# Tuning a nanobody against a nuclear transport factor 2 family protein

The starting design is a 113-residue nanobody that lies across a helix near its target's N terminus and a neighbouring strand. The target is a nuclear transport factor 2 family protein from Alphaproteobacteria. All structures and binding effects here are computed, not measured.

Target sequence: MDKIHLAQFAEATAHNDPDTAFKHVSEHIVLHSPIFDDAFIGKAEVRRVIQAVKSIVDATARTGIAEGDDRVVVFNTITLGGVSAETAELIQVDADGLIDRITVMWRPLRALLEGQGRLAGLLGRDR

Starting nanobody: QVQLQESGGGLVQPGGSLRLSCAASGTTINNFIMGWYRQAPGKERELVASIFSSGSTGYAESVEGRFTISRDNVKNTLYLQMNSLKPEDTAMYYCRDFFNGSWGQGTQVTVSS

Computed backbone of the complex, before any changes:
């Protein structure tokens, strides 16, 4: 089982290097937001979403990682607008090992509300 | 204070083998993701091998089948076994802790006849 793309994606996104990160992403990637109902689809759109979220986050600390056969979950704490959140990012790969699905989860509710307030205009989404 | 110390590089002929070592302190090599990068003069660093806390591995296409990443959790040491070395493998090799972002000083591998 080869996980080079997972490792490269995780490293590049942690250091805000989207050019490197997105070399390891499928053109058919889907991102499920913790805030907005409808998925974000496609490499360019998912890149835009990830960059928008990073633009509103003041601090990030990675707190752990869990691994499955074709996936990882990366755990962080983040701070935005004076609010702290715990996050989990489920990152899954296709048969070629390229990232093809990201599901993002946050807690607590206050952090989701702060994120929604900051991101809705940036992403053109109401809910 | 995370510290990483690479060793085991050297001059070797094409087709030869080397084993690189990376001794870690201030972190454990099995907590998250560890890897080996290399950088040839005038080129960007590239990831050649990675190992997850589970033991799952990943390799760059250019080294797959020739290089093997491994670790010894008791010695807190990461290894890169490099077989069938080619001149294109000539580079400074670095060990990296992906979570803490630490780099070692590197160990030079030179493949030349």
């Amino acid at each position: 089982m080869d996980k080079i793309h997972l490792a490269q994606f995780a490293e590049a996104t942690a250091h805000n290097d989207p050019d490197t990160a997105f070399k390891h992403v499928s053109e058919h990637i889907v991102l499920h937001s913790p805030i907005f109902d409808d998925a974000f689809i496609g490499k360019a759109e998912v890149r835009r979403v990830i960059q928008a979220v990073k633009s509103i986050v003041d601090a990030t600390a990675r707190t752990g990682i869990a691994e499955g056969d074709d996936r990882v979950v990366v755990f962080n704490t983040i701070t935005l607008g004076g609010v702290s959140a715990e996050t989990a990012e489920l990152i899954q790969v296709d048969a070629d090992g390229l990232i093809d699905r990201i599901t993002v989860m946050w807690r607590p509710l206050r952090a989701l509300l702060e994120g929604q307030g900051r991101l809705a205009g940036l992403l053109g989404r109401d809910r | 204070q995370v510290q990483l110390q690479e060793s085991g590089g050297g001059l070797v002929q094409p087709g030869g083998s080397l084993r690189l070592s990376c001794a870690a302190s201030g972190t454990t090599i099995n907590n998250f993701i560890m890897g080996w990068y290399r950088q040839a003069p005038g080129k960007e660093r590239e990831l050649v091998a990675s190992i997850f806390s589970s033991g799952s591995t990943g390799y760059a296409e250019s080294v797959e089948g020739r290089f093997t990443i491994s670790r010894d959790n008791v010695k807190n040491t990461l290894y890169l076994q490099m077989n069938s070395l080619k001149p294109e493998d000539t580079a400074m090799y670095y060990c990296r802790d992906f979570f803490n972002g630490s780099w070692g000083q590197g160990t030079q591998v030179t493949v030349s006849s």

Residues are numbered sequentially along each chain, without an antibody numbering scheme. In the binder's CDR2 loop, F52 sits among target K3, L6, A7, E67 and V72. Binder S54 and S56 hydrogen-bond to target E67, while T57 and Y59 make backbone hydrogen bonds with target K3 and D2, respectively. In CDR1, F32 rests against target G64 and I65, and I33 also meets I65.

From CDR3, R96 forms a salt bridge with target E11 and a hydrogen bond with H15, F98 covers target A7 and E11, and F99 reaches target R62 and T63. In the framework, L47 touches target I4 and Q8, and E64 lies near the similarly charged target D2. Each mutant is compared with the template, meaning the best design so far.

1. F98L against the template is a predicted tie. Leucine touches target A7 and E11 as phenylalanine does, and binder F99 gains contact with target A10 and A14. The aromatic ring seems dispensable here, but with no clear gain the template keeps F98.

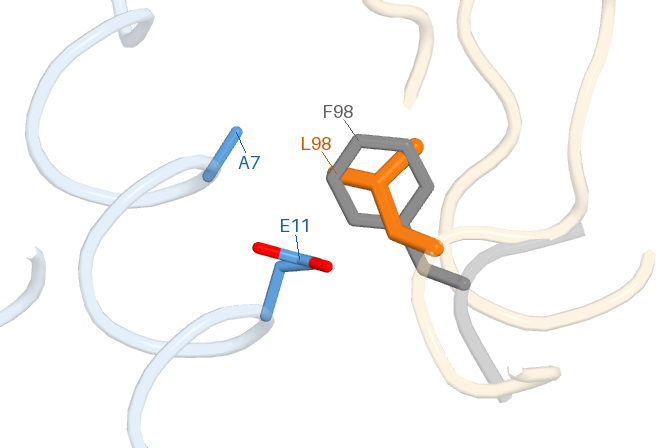
F98L beside target A7 and E11, with the old side chain in gray, the new one in orange and target residues in blue. Dashes in these pictures mark polar contacts in a single prediction; the description keeps to bonds found in a majority of the models.

2. With N31T/S54G, affinity is expected to increase. Binder position 31 has no lasting target contact before or after. G54 trades serine's hydrogen bond to target E67 for one through the backbone, and binder S56 adds a backbone bond to the same glutamate. Glycine may let the loop settle around E67, though the effects of the two replacements cannot be separated. Both enter the template.

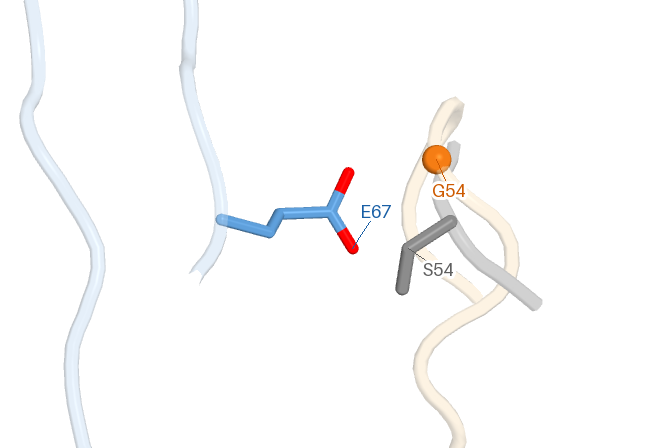
S54G beside target E67.

3. S50A likely ranks above the template as a binder. Serine only grazes target K3, I4 and A7, and alanine grazes A7 alone, so the contacts explain little. One possibility is that a hydroxyl is costly to bury here without a good partner. A50 is carried forward.

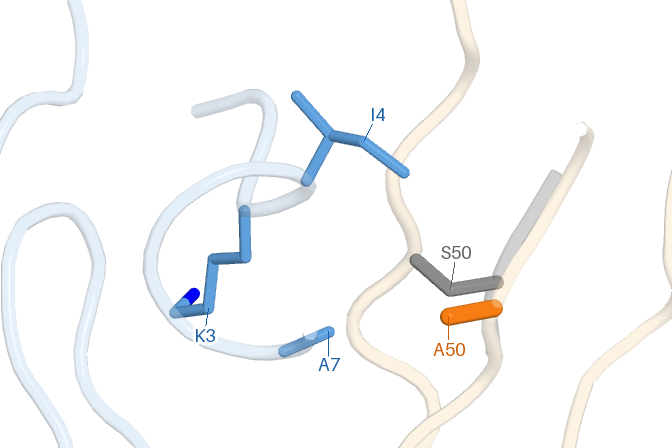
S50A with target K3, I4 and A7.

4. Predicted affinity for G55P goes down. Either residue just brushes target E67, but binder F52 loses the contact with target I65 that it has in the current template. Proline restricts the backbone and may distort the CDR2 turn enough to affect F52. G55 stays.

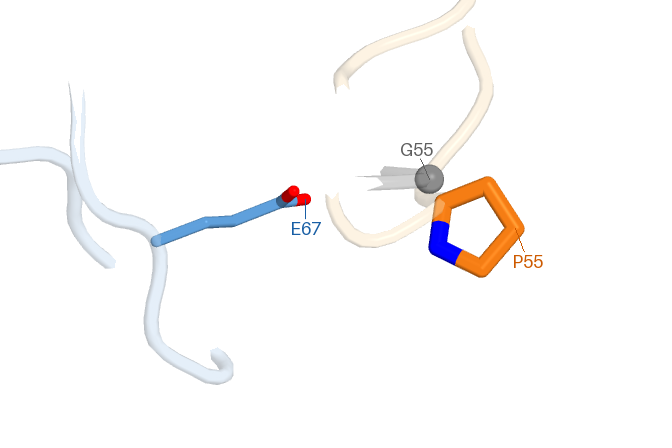
G55P near target E67.

5. Under G58L, interaction with the target is predicted to be strongly disfavoured. The glycine lightly touches target D2, K3 and I4, whereas the mutant cannot be placed reliably on the target. The target's N-terminal segment probably passes too close to leave room for leucine, and the template is unchanged.

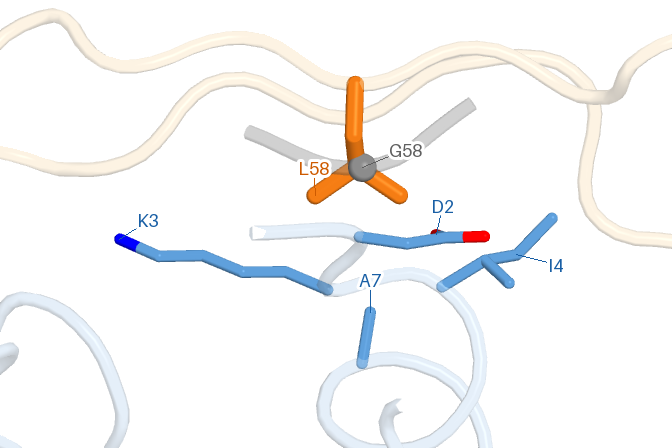
G58L with target D2, K3, I4 and A7.

6. I33V/F52V against the template gives a large predicted advantage to the template. Binder F52 spans target K3, L6, A7, I65, E67 and V72, while V52 reaches only I4. The nanobody shifts: its residue 33 moves from target I65 to A7, and its F32 leaves target R62, T63 and G64 for K3, E67 and V72. Losing the ring is a plausible cause, but I33V may share the blame.

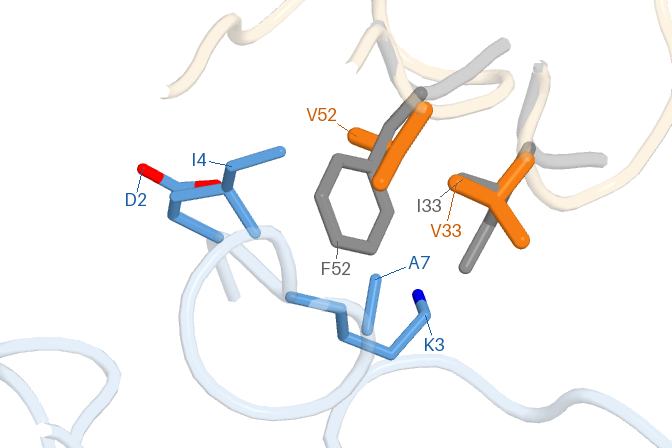
I33V/F52V with target D2, K3, I4 and A7, the old binder overlaid on the new pose.

7. With F98H, affinity is expected to decrease. Histidine leaves target A7, lies against A10, E11 and A14, and hydrogen-bonds to target R62. Binder L47 picks up A7, but F52 loses target I65, F99 loses target A10, and S56 loses its backbone bond to target E67. The new polar contact apparently does not repay these losses.

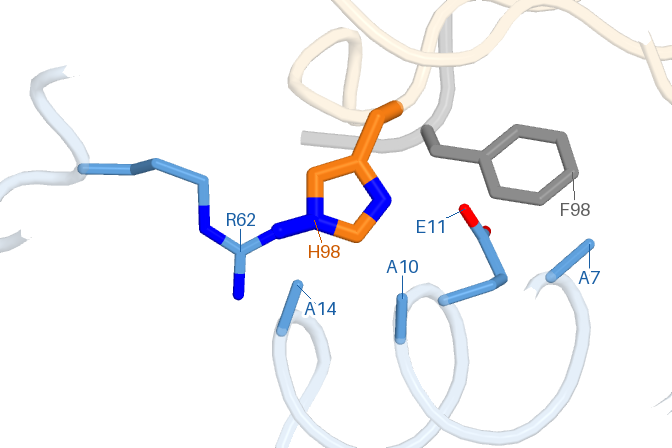
F98H among target A7, A10, E11, A14 and R62.

8. F98W likely ranks below the template as a binder. Tryptophan also leaves target A7, meeting A10, E11 and R62 and making a backbone hydrogen bond with R62. Binder F99 loses target A10 and A14, and S56 again loses its backbone bond to target E67. Since leucine holds on to A7 and ties, the position seems to suit a nonpolar side chain that stays on that patch. F98 remains.

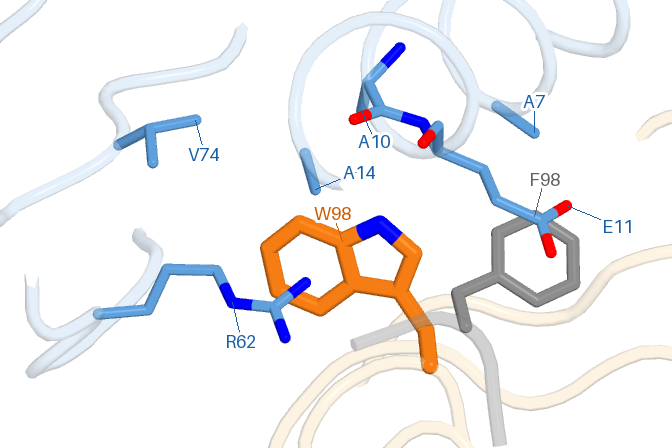
F98W among target A7, A10, E11, A14, R62 and V74.

9. Predicted affinity for G58F drops sharply. Glycine's glancing contacts with target D2, K3 and I4 give way to a complex with no dependable arrangement. As with leucine, a large hydrophobic group probably has nowhere to go.

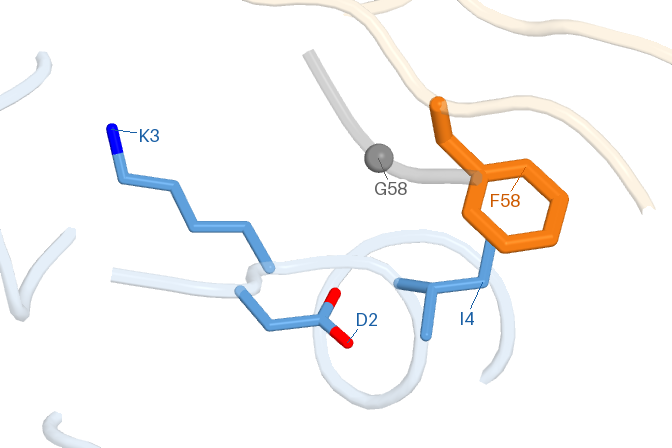
G58F with target D2, K3 and I4.

10. Under F52R/G101Q, modelled binding is strongly disfavoured. Binder G101 has no persistent target contact in the template, F52 has many, and the mutant finds no convincing fit. Arginine would put a charge among target L6, A7 and V72, which may be costly even with E67 nearby. The share due to G101Q is unknown.

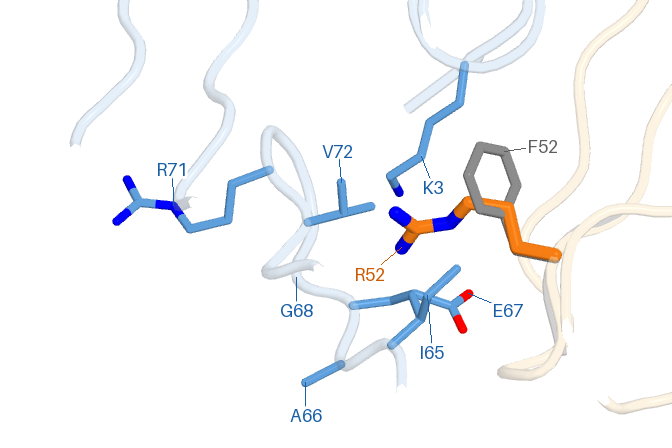
F52R overlaid on the earlier design's pose, with target K3, I65, A66, E67, G68, R71 and V72.

11. F52A/G101S against the template comes out heavily in the template's favour for predicted binding. The mutant's placement is again uncertain. Alanine would leave empty most of the space that the ring fills between the target's helix and strand, although G101S could contribute too.

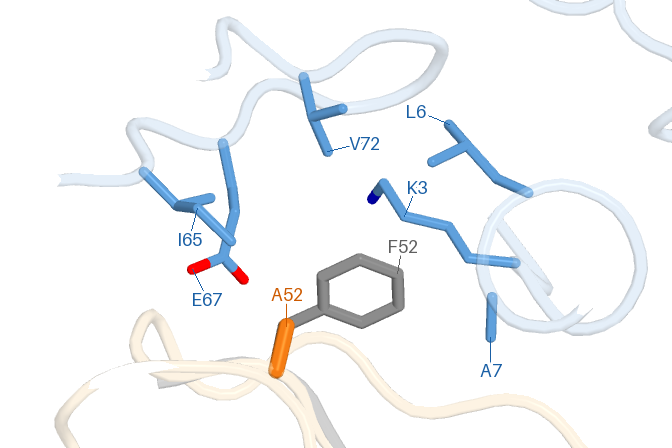
F52A overlaid on the earlier design's pose, with target K3, L6, A7, I65, E67 and V72.

12. With G58R/G101A, affinity is expected to fall steeply. No trustworthy binding geometry emerges. Arginine could in principle pair with target D2, which G58 skims, but the result resembles those for leucine and phenylalanine. Crowding at position 58 would be enough to explain it, whatever G101A does.

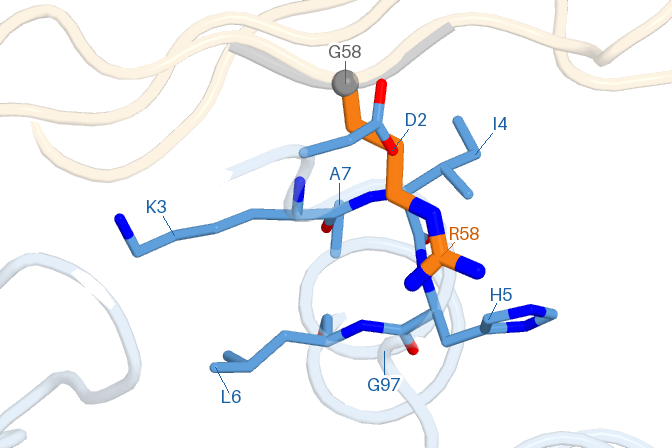
G58R overlaid on the earlier design's pose, with target D2 through A7 and G97.

13. G54E likely ranks below the template as a binder. In place of glycine's backbone bond to target E67, glutamate forms a salt bridge with target K3 but also approaches the negative D69. Binder I33 gains contact and a backbone bond with target E67, and L47 reaches target A7, while F32 lets go of target R62, T63 and G64. Repulsion and rearrangement may together outweigh the salt bridge.

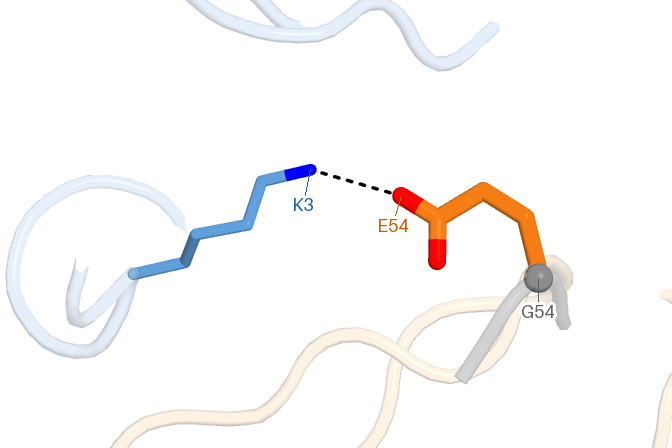
G54E with target K3, the old binder overlaid on the new pose.

14. Predicted affinity for G54N goes down. Asparagine only grazes target K3, E67 and D69, the backbone bond from position 54 disappears, and binder F32, I33 and L47 rearrange as they do with glutamate. Because asparagine is neutral, repulsion cannot explain both results. More likely the turn fits E67 best without a side chain here, and G54 stays.

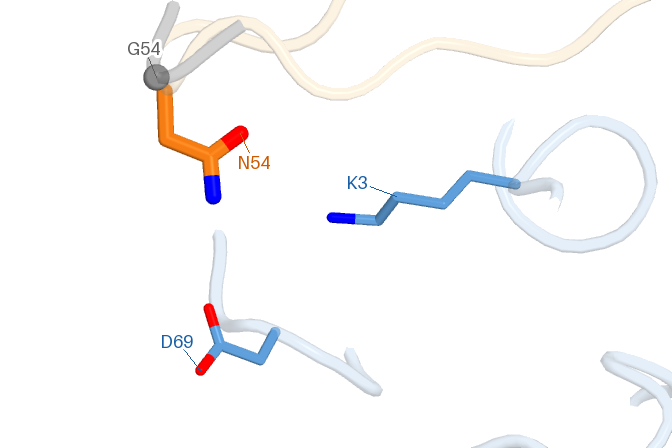
G54N with target K3 and D69, the old binder overlaid on the new pose.

15. Under T28I, interaction with the target is predicted to be favoured. Neither threonine nor isoleucine at this CDR1 position keeps in touch with the target, so the contacts do not explain the gain. I28 joins the template.

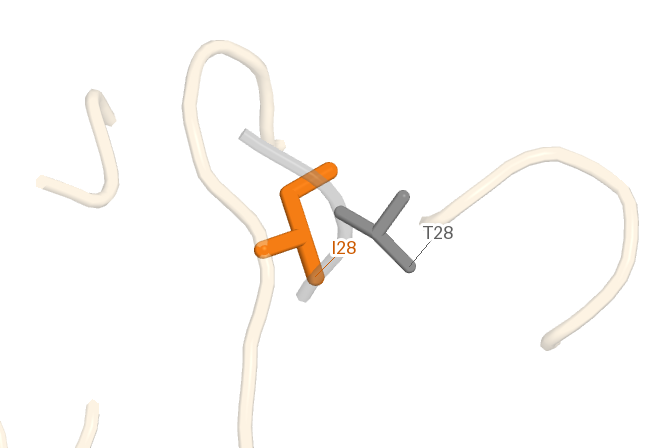
T28I, with no target residue close enough to draw.

16. S56R against the template gives the template a large predicted advantage. Serine nestles against target K3 and hydrogen-bonds to both K3 and E67, while the arginine mutant has no reliable docked position. A long, positive side chain probably breaks this short-range network and may repel K3.

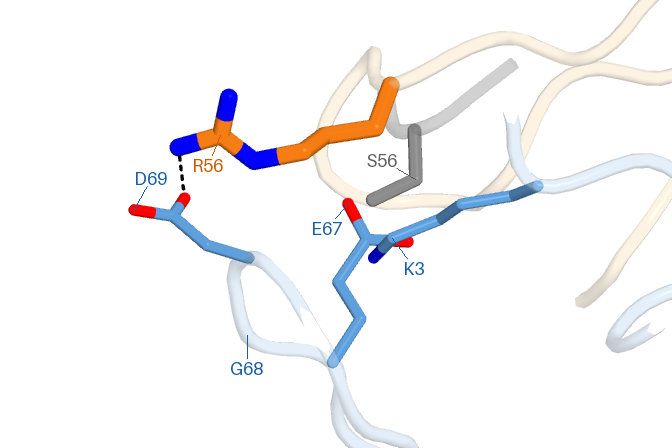
S56R with target K3, E67, G68 and D69.

17. With F52T, affinity is expected to decrease greatly. Threonine hydrogen-bonds to target E67 but gives up the ring's packing against K3, L6, A7, E67 and V72. The nanobody moves, with its F32 passing from target R62 and G64 to E67 and V72, and its I33 from target I65 to A7. This mutant isolates position 52 and supports the idea that the ring anchors the interface.

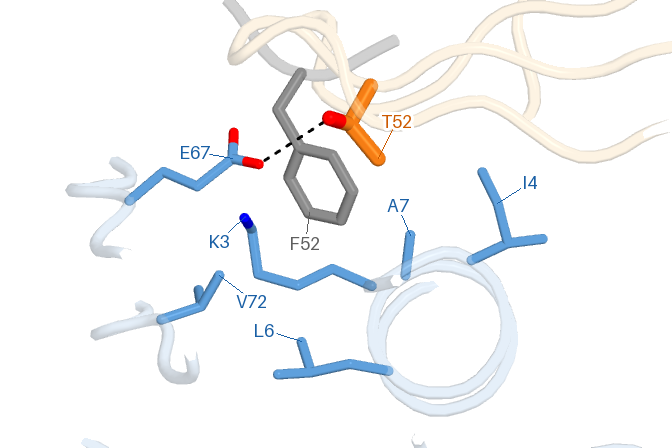
F52T with target K3, I4, L6, A7, E67 and V72.

18. T57I likely ranks alongside the template as a binder. Both residues make the same backbone-to-backbone hydrogen bond with target K3, which may be why the side chain swap matters little. The template keeps T57.

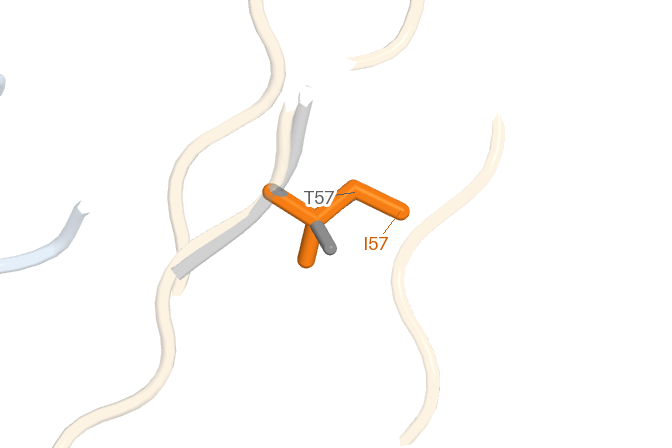
T57I, with no target residue near enough to be shown.

The best design is T28I/N31T/S50A/S54G. It is predicted to bind far better than the starting nanobody, and its interface is modelled with confidence.

Final nanobody: QVQLQESGGGLVQPGGSLRLSCAASGTIINTFIMGWYRQAPGKERELVAAIFSGGSTGYAESVEGRFTISRDNVKNTLYLQMNSLKPEDTAMYYCRDFFNGSWGQGTQVTVSS

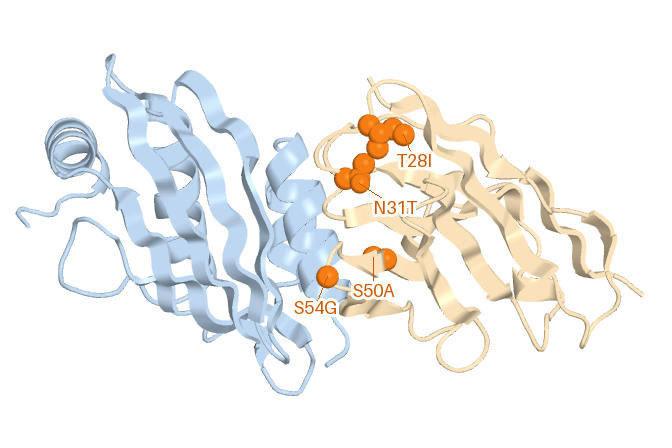
The final complex, with the target in pale blue, the binder in pale orange and side chains that differ from the start as orange spheres.

For this target, the predictions favour a binder with phenylalanine at 52, bridging the helix and strand, and small residues around it. These are alanine at 50, glycine at 54 and 55 beside target E67, serine at 56 to bond with target K3 and E67, and glycine at 58 where the target's N terminus passes. Position 57 binds through its backbone and accepts threonine or isoleucine, while 98 suits phenylalanine or leucine against target A7 and E11. Isoleucine at 28 is favoured for no evident reason. Binder F32, I33, L47 and F99 supply further packing and R96 pairs with target E11, though none of these is tested alone.

The predictions argue most strongly against giving up the ring at 52, adding bulk at 58 or placing arginine at 56. They also disfavour glutamate or asparagine at 54, proline at 55, and histidine or tryptophan at 98, even where the replacement brings a new salt bridge or hydrogen bond.